Reading a nanobody interface through its substitutions

The target is a STAS/SEC14 domain-containing protein from Flavobacteriaceae.

Target sequence: MFQSLKNSPFYKEAFNQLSYSFGTFYLFPGFVVAEINEGVVFSWEDHGKTVTEDIGNLYDENGEGLIYITNRVHNYSVNPIGWLQFYKSKYKLKAYVIVTYSKKGYSNTLLEKLFMSANIYRFTALEKAIEWAKKECLVSTSN

Starting nanobody, numbered sequentially along the chain: EVQLVESGGGVVQPGGSLRLSCVASRIDYRLKSMAWYRQTPGNQRDWLATISRKGYTNYADSVKGRFTVSRDNAKNTVYLQMNSLRPEDTALYYCRDIVKAYWGQGTLVTVSS

Here is the predicted structure of the unmutated complex.
Amino acid sequence: MFQSLKNSPFYKEAFNQLSYSFGTFYLFPGFVVAEINEGVVFSWEDHGKTVTEDIGNLYDENGEGLIYITNRVHNYSVNPIGWLQFYKSKYKLKAYVIVTYSKKGYSNTLLEKLFMSANIYRFTALEKAIEWAKKECLVSTSN
Amino acid sequence: EVQLVESGGGVVQPGGSLRLSCVASRIDYRLKSMAWYRQTPGNQRDWLATISRKGYTNYADSVKGRFTVSRDNAKNTVYLQMNSLRPEDTALYYCRDIVKAYWGQGTLVTVSS
């Protein structure tokens, strides 16, 4: 049973991978899977701004059509004010998807929800989150 | 609504070459950053190559050196040049926008010995 994207059958579908000292981001058509390292305190200034700019350039997109999946295989926290800076910088998300494997992992997300303007979805299995994201990308073209 | 139309597939012997084309169904739609995928029956679609609007490219290891993605913005077309084809390259080939999840019918490439 896999929890990390690299060990999943979906790995070959990613069209790019961005690796930083603090985490890895796997880029798929229509969605991103992020895996942040253990113990990181993720902030806009130290992490988010650079990642957001890099991803935006690769997709040629401000995030409006993109689903962001945070695959919390490691326990880390997010400075939730960073989402205000994200939106102030004119970035958007179609959806924010949280995959957690423990109560602590889920608890680390609670304050982000207060600042997130996109719909938030939670899964406890990476494969289900990815299957959901693929379906959501397809239905965006219907009446 | 924008649909993508792939063409250029066919039957070729091992070692042969094919050039696939990708266009939009609407003449007023400009192709953005695009990717090529392929699929065999019963399997997920595998990523092959990506080309940004500015022309930056990236390739899957399985096709590096054999496949080249390119674009002609004046013709609003993206291409996949496939050289040194192998039987395992037999598949249905798709182009797509890397943000919007539109899948066309694809174009069939058959590499027969």

All structures and outcomes here are computed by a prediction model rather than measured, and real binding may differ.

Do S33Y and R53H together qualify as an improvement? In the starting binder, our first reference, Ser33 in CDR1 grazes the target's Leu58, Tyr59 and Asp60, while Arg53 in CDR2 forms a salt bridge with that aspartate.

Prediction: They don't; binding goes down. The model cannot place this design with confidence. Crowding by tyrosine or loss of the positive charge could be responsible, but the pair does not separate them.

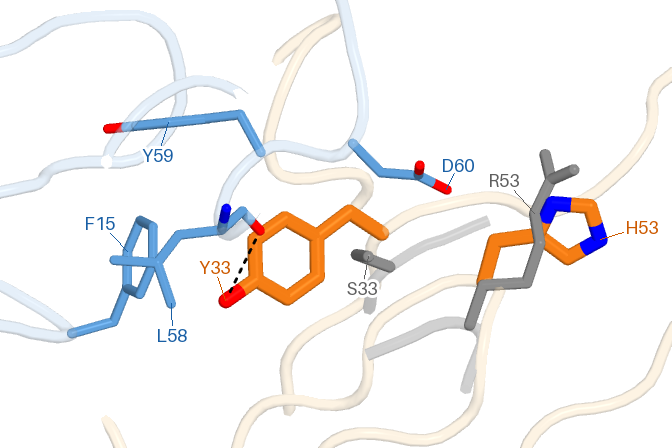
S33Y and R53H near the target's Leu58, Tyr59 and Asp60, with old side chains in gray, new ones in orange and target residues in blue. Throughout, dashed lines are the polar contacts of just the one model drawn; a bond that most other predictions lack is treated as absent in the text.

Would the binder hold on more firmly with I98R? Ile98 in CDR3 rests against the target's Phe15 and Tyr59, and its backbone hydrogen-bonds to that of Gly30.

Prediction: No, less firmly. No reliable complex emerges, probably because a long, charged side chain is a poor substitute for a compact hydrophobic one beside aromatic rings.

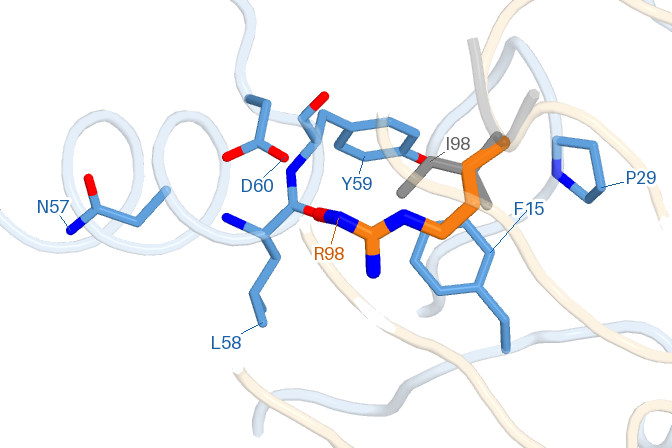
I98R with the target's Phe15, Pro29 and Tyr59.

How do N58D and Y102I affect recognition of the target? The binder's Asn58 in CDR2 only brushes target residues Phe15 and Asn16, and Tyr102 in CDR3 leans on the target's Thr141.

Prediction: Recognition looks essentially the same. Asp58 just reaches Asn16, and Ile102 keeps only a faint contact with Thr141. Neither position seems to contribute much in this pose, so the reference stays.

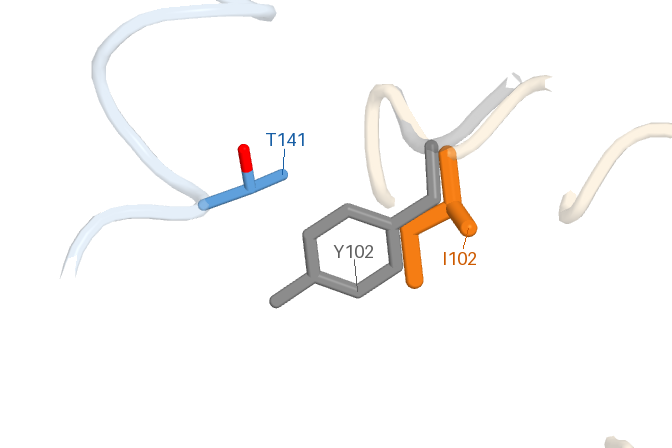
Y102I beside the target's Thr141.

What does S33L do to binding? This time the binder's Ser33, lightly touching the target's Leu58, Tyr59 and Asp60, changes alone.

Prediction: It impairs binding. The binder's placement becomes uncertain, as it did with the tyrosine-containing pair, which suggests there is little room for a large side chain here.

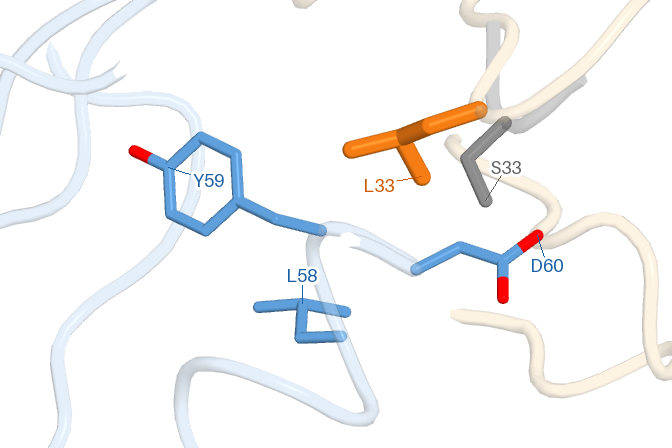
S33L near the target's Leu58, Tyr59 and Asp60.

Is the design with R96Y and I98L an upgrade or a downgrade? In CDR3, Arg96 lies against the target's Pro29, and Ile98 against its Phe15 and Tyr59.

Prediction: A downgrade. The model finds no convincing arrangement. Leucine keeps the hydrophobic character but branches differently, while tyrosine replaces a flexible chain with a ring, and either could upset the fit.

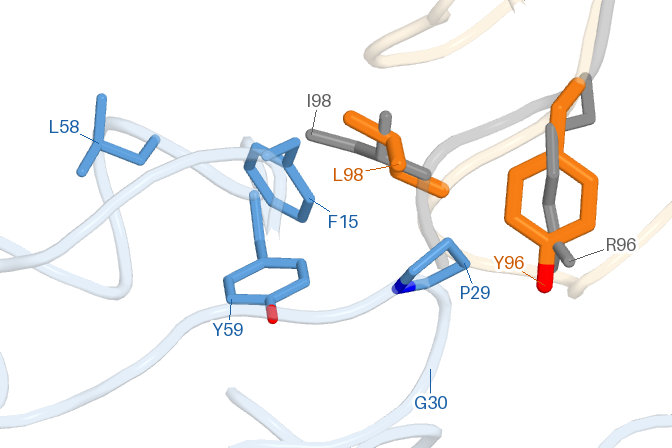
R96Y and I98L with the target's Phe15, Pro29, Gly30 and Tyr59.

Do R30I and K100R make the cut as an improvement? Neither the binder's Arg30 in CDR1 nor its Lys100 in CDR3 has a lasting contact with the target.

Prediction: They do; binding goes up, and this design becomes the reference. Ile30 stays clear of the target, while Arg100 forms a salt bridge with the target's Glu61. The binder's Lys32 and Ser33 now engage the target's Leu58 to Asp60 stretch, and framework residues Tyr37 and Trp47 give up hydrogen bonds to the target backbone. Arginine's longer reach may help, but neither substitution is tested alone.

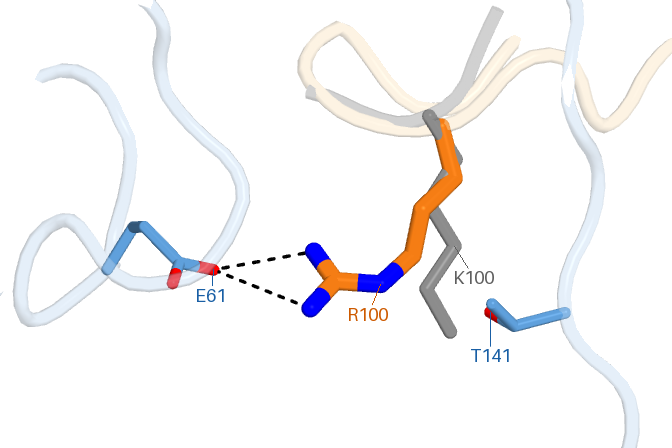
K100R with the target's Glu61 and Thr141.

Would N58D alone give this reference a firmer grip? Here the binder's Asn58 hydrogen-bonds to the backbone of the target's Phe15.

Prediction: No, a looser one. Asp58 makes no stable contact, and the binder shifts, regaining Tyr37 contacts while losing those of Lys32 and Ser33. Asparagine can donate a hydrogen bond and aspartate cannot, which may matter now that there is a bond to lose.

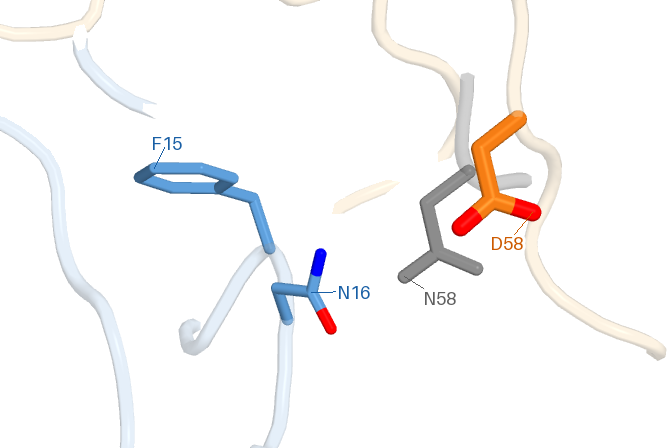
N58D beside the target's Phe15 and Asn16.

What is the effect of V99T on recognition? Val99 in CDR3 nestles among the target's Tyr59, Glu61, Gly65 and Leu66.

Prediction: Recognition suffers badly, and the model no longer settles on a binding mode. Threonine is almost the same shape as valine, so the likely problem is burying a hydroxyl where a methyl group sat.

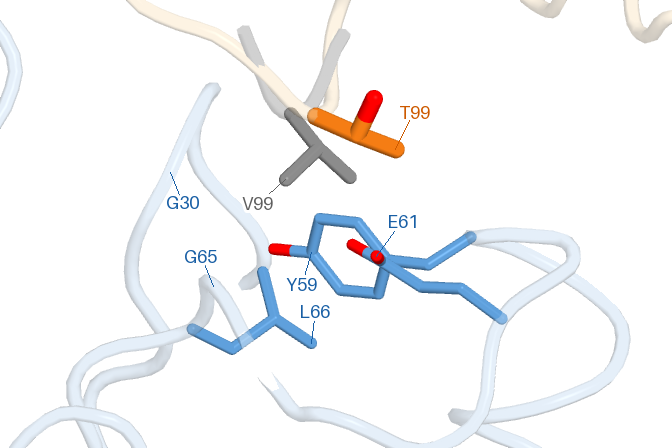
V99T among the target's Tyr59, Glu61, Gly65 and Leu66.

How does A101L change binding? Ala101 in CDR3 scarcely reaches Cys137 and Leu138 on a target helix.

Prediction: It enhances binding, and joins the reference. Leu101 sits against both residues and the target's Pro29, apparently filling hydrophobic space that alanine left open. Elsewhere, the binder's Ser33 and Arg53 gain hydrogen bonds to the target's Asp60, though the Arg53 salt bridge and some packing by Ile98 and Val99 are lost.

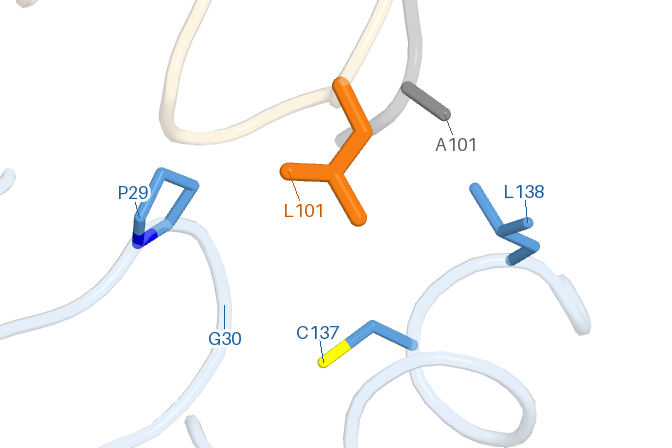
A101L with the target's Pro29, Cys137 and Leu138.

Are K32Y and N58T together a step up or down? The binder's Lys32 rests on the target's Asp60, and its Asn58 bonds to the Phe15 backbone and touches Asn16.

Prediction: A long step down. No trustworthy pose remains to inspect. The design removes both a positive charge beside an aspartate and a hydrogen-bonding amide, so the blame cannot be assigned.

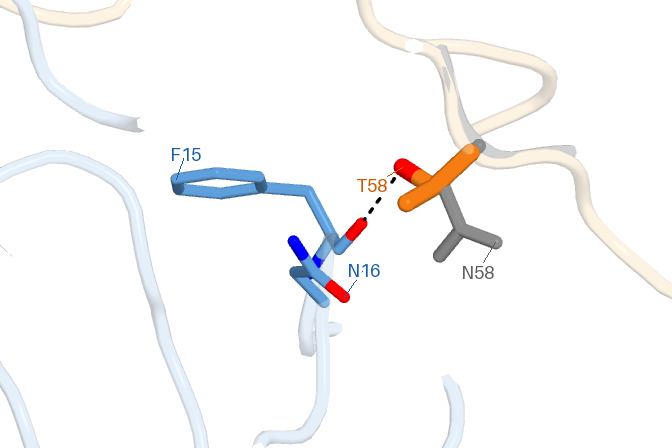
N58T beside the target's Phe15 and Asn16.

Does S33A count as an improvement? The binder's Ser33 now hydrogen-bonds to the target's Leu58 backbone and Asp60 and lies against Tyr59.

Prediction: It does; binding rises, and Ala33 is carried forward. Alanine loses the hydroxyl's bonds but keeps the Tyr59 contact and a backbone bond to Asp60, while the binder's Ile98 and Val99 recover their lost packing. A small nonpolar group may let the surfaces seat better, where leucine was probably too big.

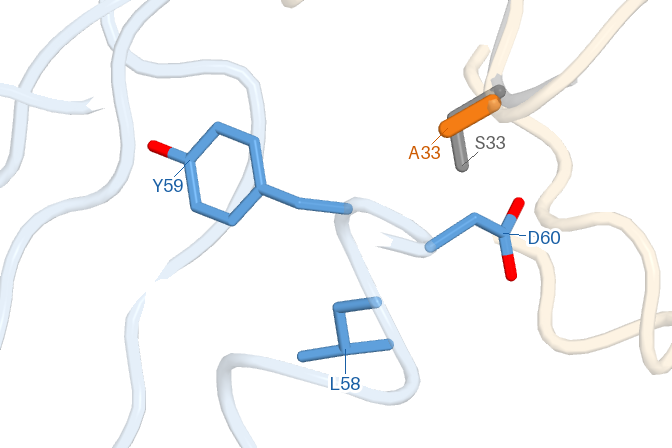
S33A with the target's Leu58, Tyr59 and Asp60.

Would the binder cling more tightly with R53S? Its Arg53 lies along the target's Asp60 and hydrogen-bonds to it through the backbone.

Prediction: No, about as tightly as before, so the reference keeps arginine. Ser53 retains the backbone bond and adds one from its hydroxyl, suggesting that a positive charge is dispensable here.

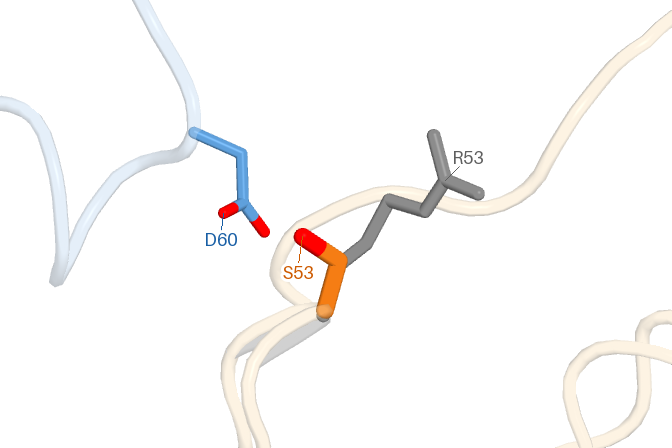
R53S beside the target's Asp60.

How well is the target recognised after L101K? The binder's Leu101 contacts the target's Pro29, Cys137 and Leu138.

Prediction: Recognition is much poorer. Of those residues, Lys101 touches only Leu138, and a returning salt bridge between the binder's Arg100 and the target's Glu61 does not compensate. This hydrophobic patch seems ill suited to a charged tip.

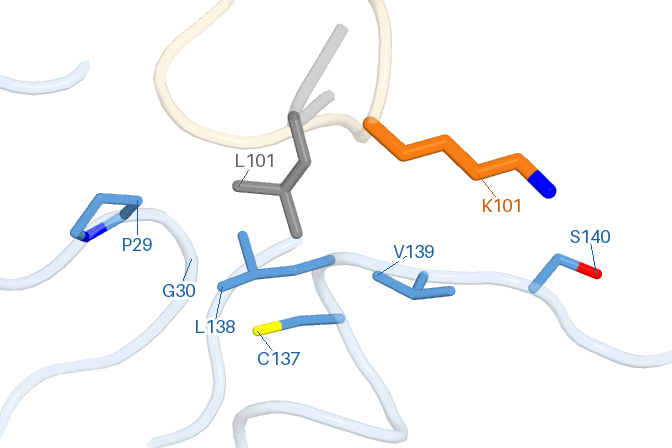
L101K with the target's Pro29, Cys137 and Leu138.

What do I98L and L101V do to binding? The binder's Ile98 touches the target's Phe15, Pro29 and Tyr59, while Leu101 spans Pro29, Cys137 and Leu138.

Prediction: They impair it severely. Both new side chains lose the target's Pro29 while keeping their other partners. Shape and reach appear to matter as well as hydrophobicity, though each substitution's share is unknown.

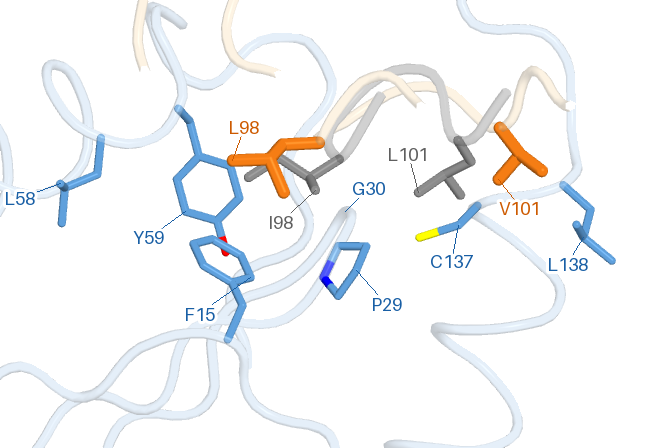
I98L and L101V with the target's Phe15, Pro29, Tyr59, Cys137 and Leu138.

Is N58V an upgrade or a downgrade? The binder's Asn58 has its hydrogen bond to the target's Phe15 backbone and its contact with Asn16.

Prediction: A large downgrade. Val58 still touches Asn16, but its side chain cannot hydrogen-bond. Together with the aspartate result, this points to the amide as the useful feature in this pose.

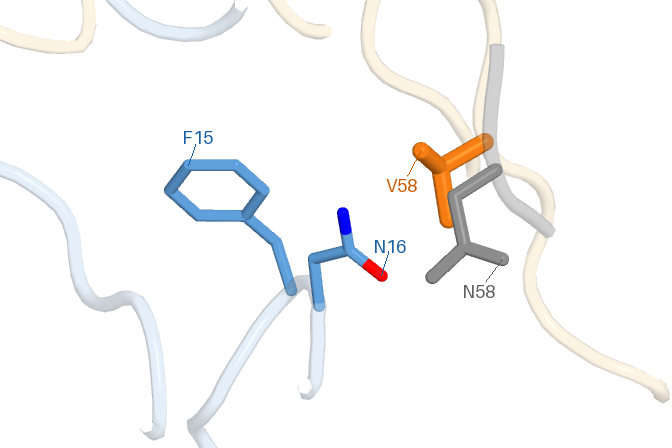
N58V beside the target's Phe15 and Asn16.

Does T50S qualify as a gain? Thr50 in CDR2 sits against the target's Phe15.

Prediction: It doesn't; binding is flat, and threonine stays. Ser50 keeps the contact and adds a hydrogen bond to the Phe15 backbone, but the binder's Ile98 and Val99 lose some packing, perhaps cancelling the benefit.

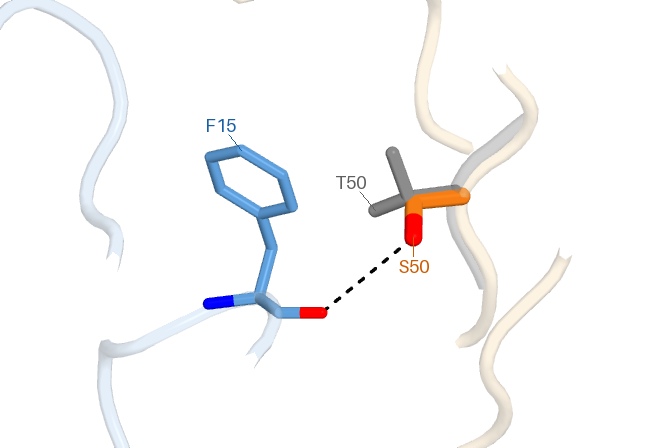
T50S beside the target's Phe15.

The best design overall carries R30I, S33A, K100R and A101L. It is predicted to bind far better than the starting nanobody, with a confidently modelled interface.

Final sequence: EVQLVESGGGVVQPGGSLRLSCVASRIDYILKAMAWYRQTPGNQRDWLATISRKGYTNYADSVKGRFTVSRDNAKNTVYLQMNSLRPEDTALYYCRDIVRLYWGQGTLVTVSS

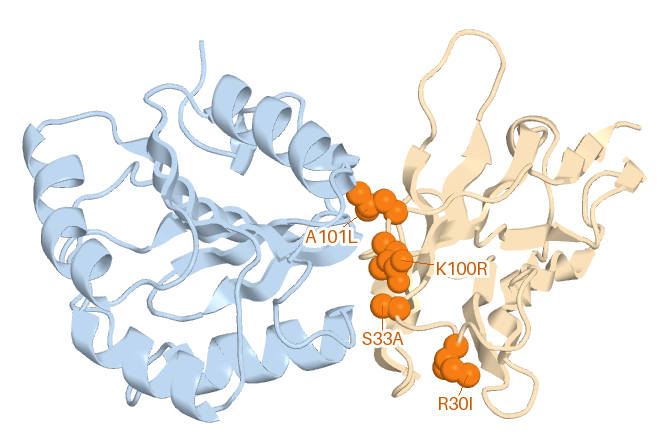
The whole final complex, with the target in pale blue, the binder in pale orange and the side chains that differ from the start as orange spheres.

For this target, the predictions favor a closely fitted hydrophobic CDR3: Ile98 against the target's Phe15, Pro29 and Tyr59, Val99 beside its Tyr59 and Leu66, and Leu101 across its Pro29, Cys137 and Leu138. They also favor a small residue, preferably alanine, at binder position 33, and asparagine at binder position 58 to bond with the target's Phe15 backbone.

The binder's Lys32 and Arg96 also contact the target, but are only changed in pairs. Ile30 and Arg100 help as a pair, although the Arg100 salt bridge is absent from the final model, and positions 50 and 53 each tolerate serine. On the binder, the predictions argue against bulk at 33, charge at 98 or 101, a hydroxyl at 99, and removing the amide at 58.